# Side-chain substitutions in a nanobody directed at bacterial thioredoxin

The nanobody covered a surface of bacterial thioredoxin formed mainly by loops, with a few helical residues, beside the protein's redox-active cysteine pair. All structures and binding effects described here were computed and would require experiments to confirm them.

Target sequence: MVQVVSQENFADSIASGLVLIDFFAEWCGPCKMLTPVLEALAAELPHVTILKVDIDSSPRPAEQYSVSSIPTLILFKDGKEVERSVGLKDKDSLIKLISKHQ

Starting binder sequence: QVQLVESGGGLVQAGGSLRLSCAASGRTSSLVRMGWFRQAPGKERDIVAAIQWSDGSTYYADSVKGRFTISRDNAKNTVYLQMNSLKPEDTAVYYCNAPSDNPSGNAQTFSWGQGTQVTVSS

Structure prediction before any mutation:
């Protein structure tokens, strides 16, 4: 199950390795549709850490990275943003985006 | 689209109080959450407070906890920001936002008001 990261732990969570962050909210329909895609992705790509940030309970990371719509996926490599994907996407599209940075 | 209008800004001395209002109109059926943000000149916009429409739960930035209170009036589709013990550092344009309609169906965006100026003199 993809874990939700708190505002306090966000910086440490992205600091090293390949980390995909899903910015979401509980009331967001397309965010809910993305959840099973992320679970499948986590199962297929064990070398990528996949985490979620709730913009309502943890709003500062979303403001820090200028997230203006949800869902937004940001791929971090060693703490640096290397890719961004806005809106609902399928698994194959996300695998392509991630594979650029492995 | 929901339309948002902020009001209640002005000039106030440090230690004073102001109450901001954000009135929503238009397509308000999608209101599930409203937030207050602020932007000082030359700085990035930052969150101040937010309120969930369904259960009334709130969020506050650390810099305003204990001084600011967000509240809502569902009958008027309005949220308020009561700002007490104001400091010069609170000087900014204050904006409200709410989720907009989801016309594309694959992403959720936000509607923003035009802002209201708050100036706190020392």
């Amino acid at each position: 199950m993809v874990q939700v990261v708190s505002q306090e732990n966000f910086a440490d969570s992205i600091a090293s390795g390949l980390v995909l962050i899903d910015f979401f909210a509980e009331w967001c329909g397309p965010c809910k549709m993305l959840t099973p895609v992320l679970e499948a992705l986590a199962a297929e790509l064990p070398h990528v850490t996949i985490l979620k940030v709730d913009i309502d309970s943890s709003p500062r990371p979303a403001e820090q990275y200028s997230v203006s719509s949800i869902p937004t996926l940001i791929l971090f490599k060693d703490g640096k943003e290397v890719e961004r994907s806005v809106g609902l996407k399928d698994k194959d599209s996300l695998i392509k985006l991630i594979s650029k940075h492995q | 689209q929901v339309q948002l209008v902020e009001s209640g800004g002005g000039l106030v001395q440090a230690g004073g109080s102001l109450r901001l209002s954000c009135a929503a109109s238009g397509r308000t059926s999608s209101l599930v959450r409203m937030g207050w943000f602020r932007q000082a000149p030359g700085k990035e916009r930052d969150i101040v407070a937010a309120i969930q429409w369904s259960d009334g739960s709130t969020y506050y930035a650390d810099s305003v906890k204990g001084r600011f209170t967000i509240s809502r009036d569902n009958a008027k589709n309005t949220v308020y920001l009561q700002m007490n013990s104001l400091k010069p550092e609170d000087t900014a344009v204050y904006y409200c936002n709410a989720p907009s309609d989801n016309p594309s169906g694959n992403a959720q965006t936000f509607s923003w008001g035009q802002g209201t100026q708050v100036t706190v003199s020392s």

Residues were numbered sequentially along each chain, without an antibody numbering scheme. On the target, the surface included W27, I55, D56, R60, the S68–I70 stretch and L88. The binder met it through CDR1, CDR3 and part of its framework. Each trial mutated the working design, the best binder found up to that point, and was compared with it.

## Trial 1. Y59L and F110L

Together, Y59L and F110L were predicted to be favorable for binding. In CDR3, L110 kept the phenylalanine's contacts with target W27 and I55 and formed a backbone hydrogen bond with S68, while binder T109 gained a hydrogen bond to target S69. Position 59, in CDR2, made no steady contact in either form. The smaller leucine may have let CDR3 settle closer, although neither mutation was tested alone. Both entered the working design.

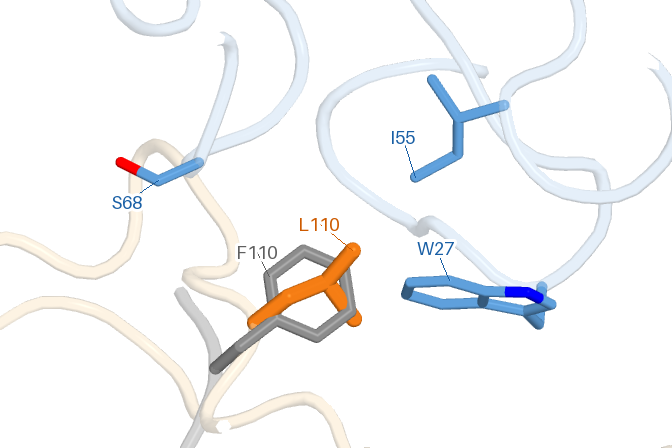
F110L beside target W27, I55 and S68, with the old side chain gray, the new one orange and target residues blue. Dashes in these pictures mark polar contacts in a single prediction; the discussion ignores those that don't recur across predictions.

## Trial 2. R33Y and A107R

With R33Y and A107R, predicted binding came out far weaker than for the working design, and the binder could not be placed reliably. R33, in CDR1, had rested against target W27 and formed a salt bridge with D56, which tyrosine cannot reproduce. A107, in CDR3, had only grazed the target. The pair was discarded.

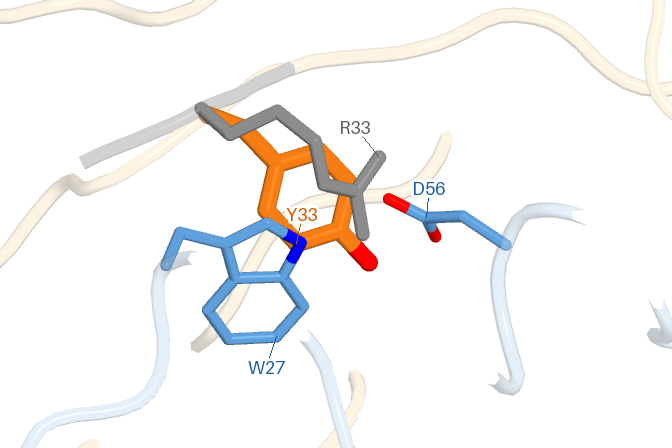
R33Y near target W27 and D56, overlaid on the earlier design's pose.

## Trial 3. R33K and L110K

For the R33K and L110K variant, the computed strength of binding shrank sharply, and no trustworthy binding geometry emerged. Lysine kept the charge at position 33 but lacked arginine's flat guanidinium group. At position 110 it put a charge where leucine had met target W27 and I55. Either could have been responsible, and neither was kept.

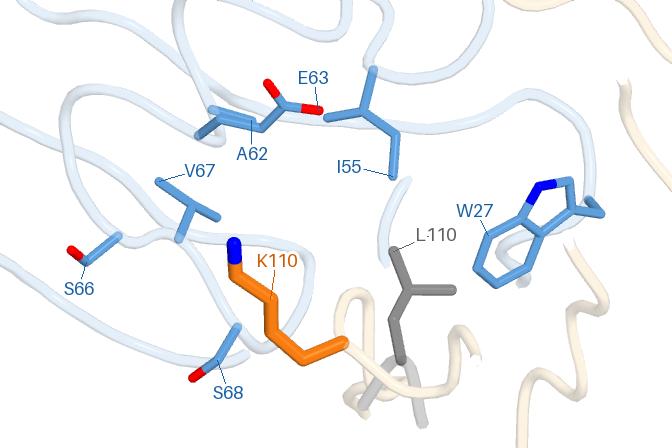
L110K with target W27, I55 and the S66–S68 stretch.

## Trial 4. N106S

Put simply, N106S was expected to make the binder stick about as tightly as before. This CDR3 residue bonded to target L88 from backbone to backbone, an interaction that serine supplied equally well. The working design retained asparagine.

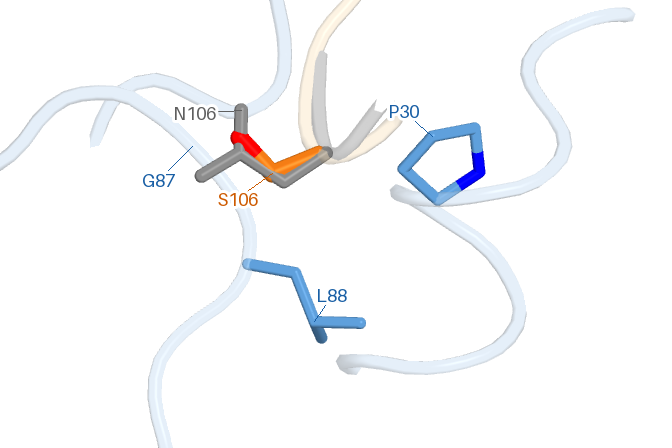
N106S near target P30, G87 and L88.

## Trial 5. N106T and A107Y

Once N106T and A107Y were made, the modelled interaction was essentially preserved. T106 maintained the backbone bond to target L88, and Y107 reached target V86, where alanine had only skimmed P30, I70, P71 and G87. A large ring was thus accommodated without net benefit, and the pair was not adopted.

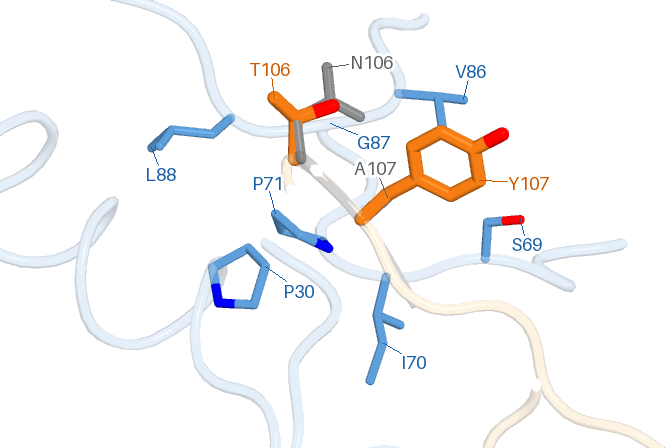
N106T and A107Y near target P30, I70, V86, G87 and L88.

## Trial 6. V32Y and A107S

Against the target, V32Y and A107S made for a practically unchanged binder in the prediction. Y32, in CDR1, lay against target W27 as valine had, and S107 kept alanine's glancing contacts. Neither found a new partner, and both were set aside.

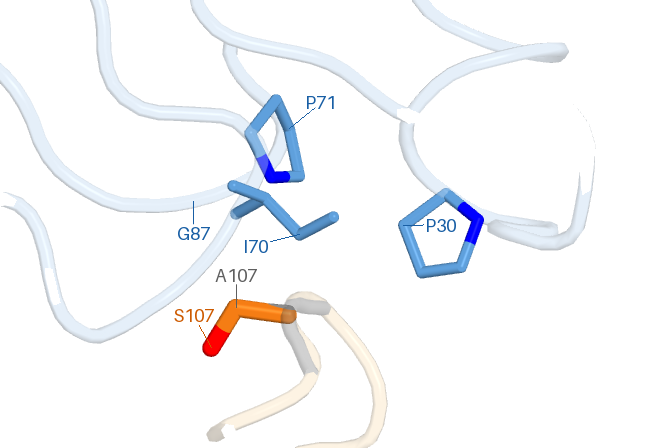
A107S near target P30, I70, P71 and G87.

## Trial 7. R33Y

R33Y alone was predicted to be highly unfavorable for binding, leaving the binder without a dependable placement. It was therefore sufficient for a loss like that in trial 2. An aromatic ring might suit target W27, but it offers no countercharge to D56. Arginine was retained.

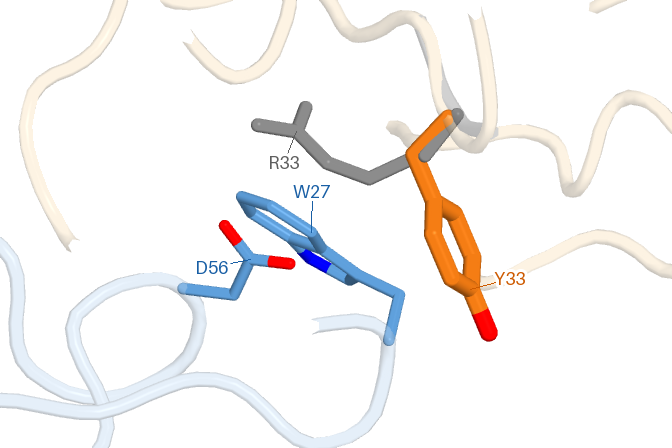
R33Y superimposed on the earlier design's pose, with target W27 and D56.

## Trial 8. R33L

With R33L, computed binding came out much weaker, and the complex again could not be modelled with confidence. Leucine, like tyrosine, could not form the salt bridge to target D56, suggesting that nonpolar contact was no substitute for it. The mutation was rejected.

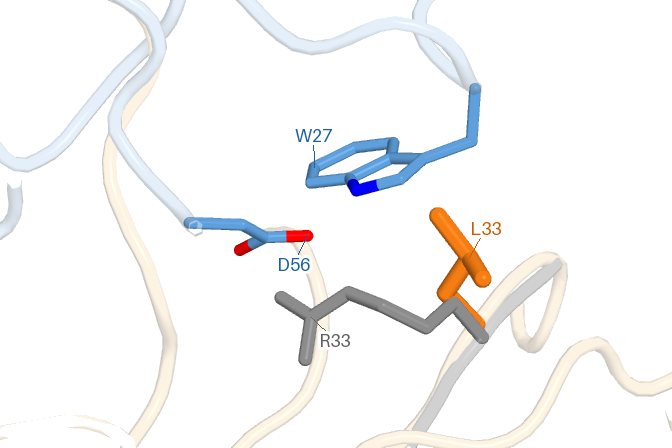
R33L laid onto the earlier design's pose, beside target W27 and D56.

## Trial 9. Q108L

For the Q108L variant, the predicted strength of binding grew substantially. Glutamine at this CDR3 position had touched target W27 and made a backbone hydrogen bond with I70. Leucine kept both and added close contact with C28 and I70, plausibly because a hydrocarbon suited this nonpolar patch better than an amide. Binder L110 traded target W27 for I70, and T109 lost its hydrogen bond to target S69. Q108L joined the working design.

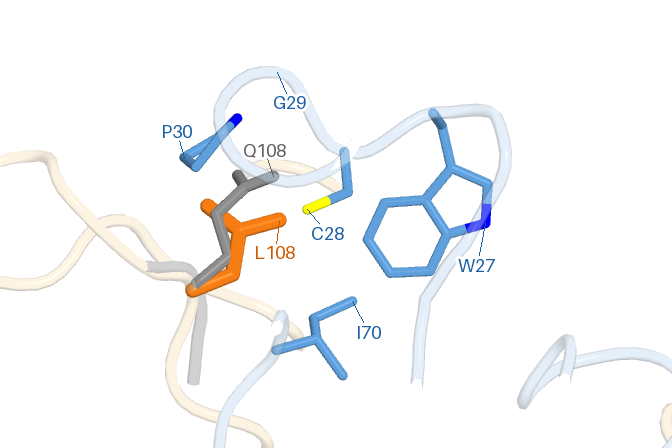
Q108L among target W27, C28, P30 and I70.

## Trial 10. A107I

Put simply, A107I was expected to make the binder stick far less tightly. Isoleucine pressed against target S69, V86 and G87, where alanine had made only light contacts with the surface. Size alone was an unlikely cause, since tyrosine had been tolerated in trial 5. Branching close to the backbone may instead have strained the loop. Alanine stayed.

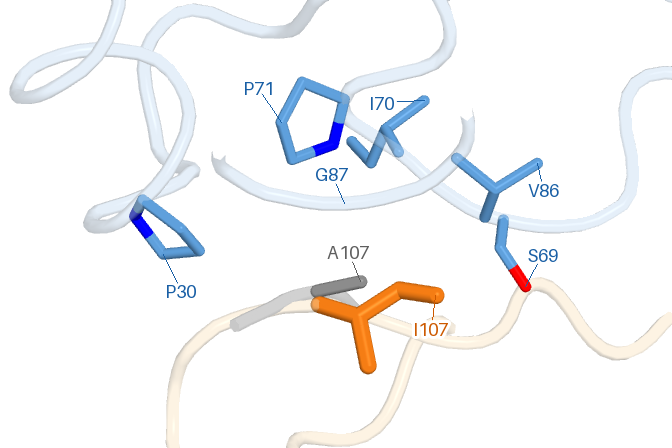
A107I near target S69, V86 and G87.

## Trial 11. P99W

Once P99W was made, the modelled interaction was strengthened. Proline at this CDR3 position had reached only target W27, whereas tryptophan also covered I55, S68, S69 and I70, probably filling space left open before.

The framework contacts shifted too. Binder D46 formed a salt bridge and R45 a backbone hydrogen bond with target R60. However, R45 lost its salt bridge to target E63, which now lay near the like-charged binder E44, and contacts with target P59 and Q7 disappeared. P99W was carried forward.

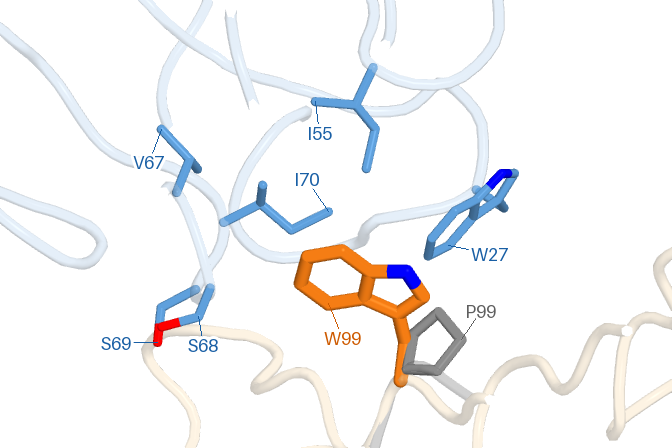
P99W with target W27, I55 and the V67–I70 stretch.

## Trial 12. L108T

Against the target, L108T made for a worse predicted binder. Threonine kept the backbone bond to target I70 but lost leucine's nonpolar contacts with W27, C28 and I70. New contacts from binder V32 to target W27 and from binder T109 to target S69 apparently did not compensate, so leucine remained.

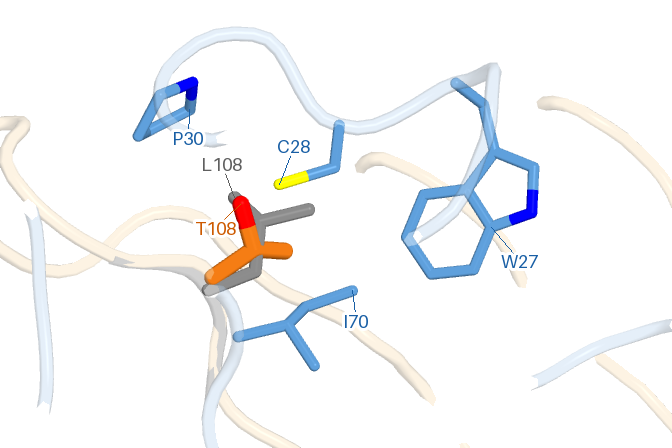
L108T near target W27, C28, P30 and I70.

## Trial 13. G105S and A107P

G105S and A107P were jointly computed to be very unfavorable for binding. In CDR3, S105 lost glycine's faint contact with target P30, P107 lay against target V86 and G87, and the backbone bond between binder N106 and target L88 disappeared. Framework contacts also rearranged. Both substitutions restrict backbone freedom and may have distorted the loop, but their effects were not separated. Neither was kept.

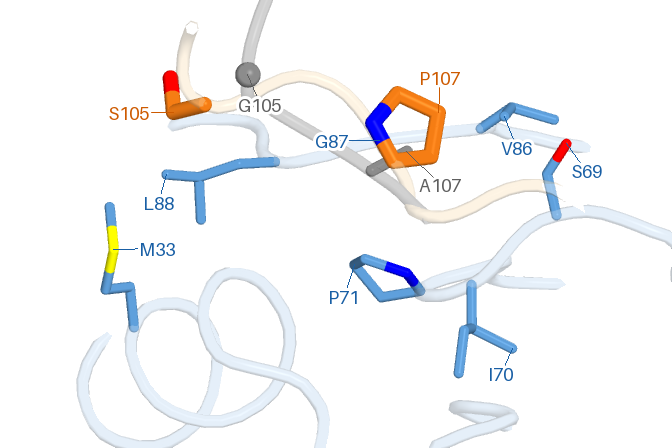
G105S and A107P near target S69, V86, G87 and L88.

## Trial 14. R33T and G105D

With R33T and G105D, predicted binding came out far below that of the working design. T33 still touched target W27 but made no salt bridge with D56, and binder R45 and D46 lost their bonds to target R60. D105 only brushed target V86–L88. Earlier results made position 33 the likelier cause, and the pair was dropped.

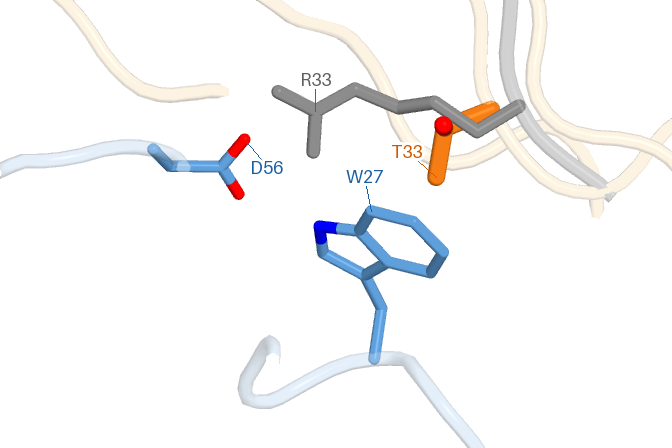
R33T beside target W27 and D56.

## Trial 15. T109A and L110W

For the T109A and L110W variant, the modelled strength of binding fell steeply. Position 109 still grazed target S68 and S69, and W110 kept leucine's contact and backbone bond with S68. These unchanged contacts did not explain the loss. Both mutations were rejected.

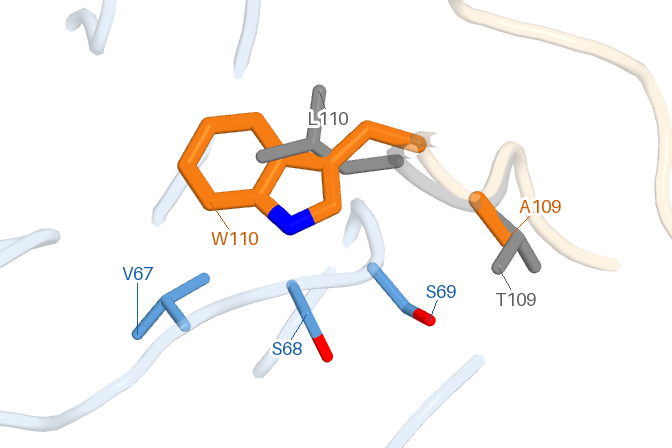
T109A and L110W with target V67, S68 and S69.

## Trial 16. L108S

Put simply, L108S was expected to make the binder stick less tightly. Like threonine, serine preserved the backbone bond to target I70 while giving up side-chain contact with W27, C28 and I70. The agreement suggested that small polar residues left this patch underfilled. Leucine was retained.

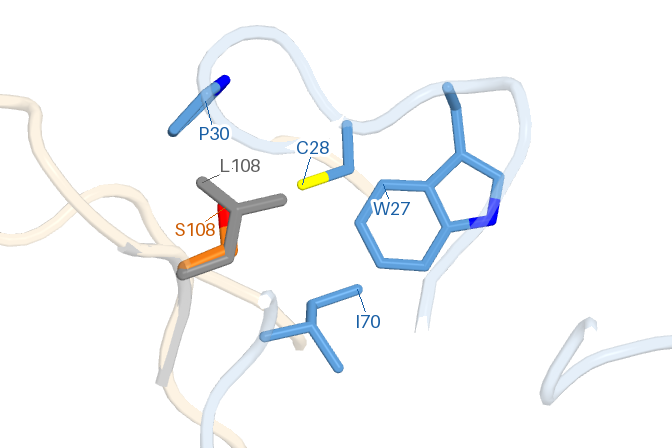
L108S near target W27, C28, P30 and I70.

## Trial 17. R33I

Once R33I was made, the computed interaction was severely undermined. Isoleucine maintained contact with target W27, but the salt bridge to D56 was gone. Binder Q52 also lost touch with target W27, as did binder L108 with target I70. Arginine, which stayed, therefore seemed to help position the wider interface.

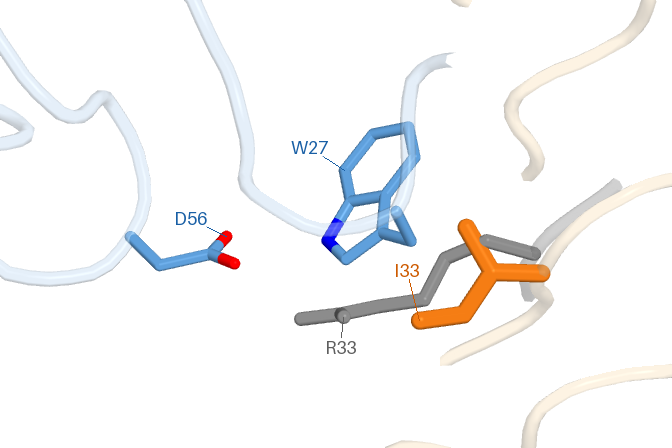
R33I beside target W27 and D56.

## Trial 18. W99F

Against the target, W99F made for a poorer binder in the model. Phenylalanine kept contact with target W27, I55 and I70 but no longer reached S68 and S69, although binder V32 gained contact with target W27. The larger indole ring appeared to fill the site better and was kept.

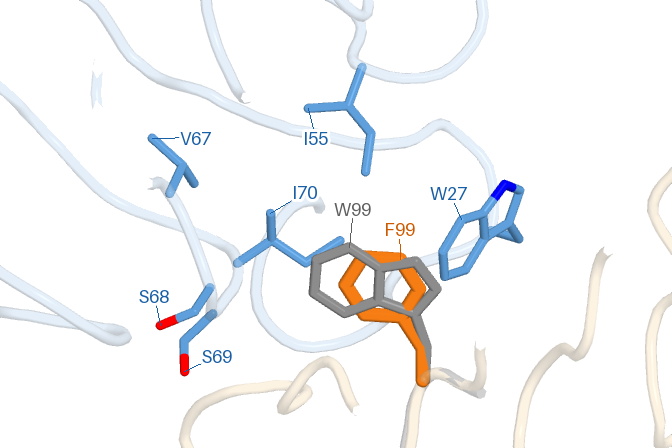
W99F with target W27, I55, S68, S69 and I70.

## Trial 19. G105L

G105L was predicted to be neutral for binding. Leucine skimmed target V86–L88 in place of glycine's slight contact with P30, and binder N106 drew against target L88. Position 105 appeared peripheral, and the working design was left unchanged.

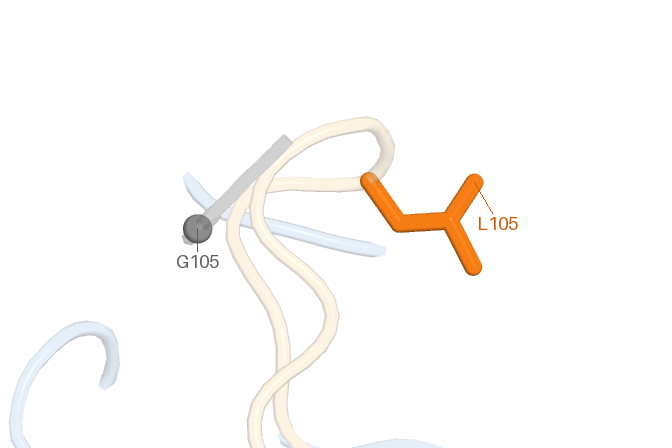
G105L with the old binder laid onto the new pose, and no target residue close enough to be drawn.

## The resulting design and the target's preferences

The best design overall came from trial 11 and carried Y59L, P99W, Q108L and F110L. It was predicted to bind far better than the starting nanobody, through a confidently modelled interface.

Final binder sequence: QVQLVESGGGLVQAGGSLRLSCAASGRTSSLVRMGWFRQAPGKERDIVAAIQWSDGSTLYADSVKGRFTISRDNAKNTVYLQMNSLKPEDTAVYYCNAWSDNPSGNALTLSWGQGTQVTVSS

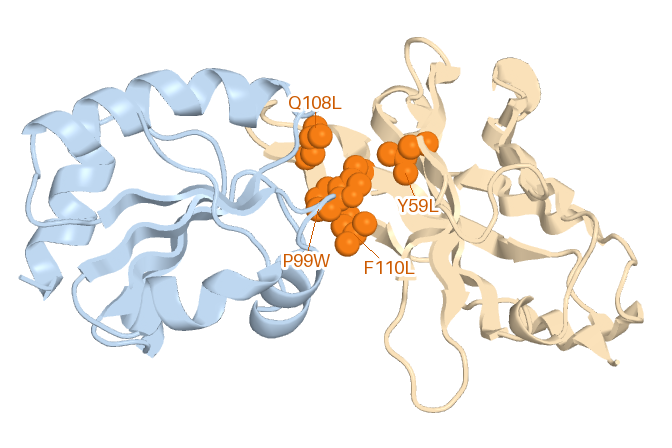
The final complex, with the target pale blue, the binder pale orange and the side chains that differ from the start as orange spheres.

The predictions favored a binder that combined a charged anchor with nonpolar coverage around target W27. Position 33 called for arginine, lying against target W27 and pairing with D56. Position 99 favored tryptophan, spanning target W27, I55 and S68–I70, and position 108 favored leucine against target W27, C28 and I70. Backbone hydrogen bonds from binder positions 106, 108 and 110 to target L88, I70 and S68 aligned CDR3, while framework R45 and D46 engaged target R60. Leucine served at position 110, although it was never tested in isolation.

The same predictions argued against replacing binder R33, using a smaller ring at 99, placing polar residues at 108 or introducing isoleucine at 107. Proline at 107 and lysine or tryptophan at 110 were also suspect, but appeared only in paired mutations. Binder positions 32, 105 and 106 tolerated some substitutions without any predicted gain.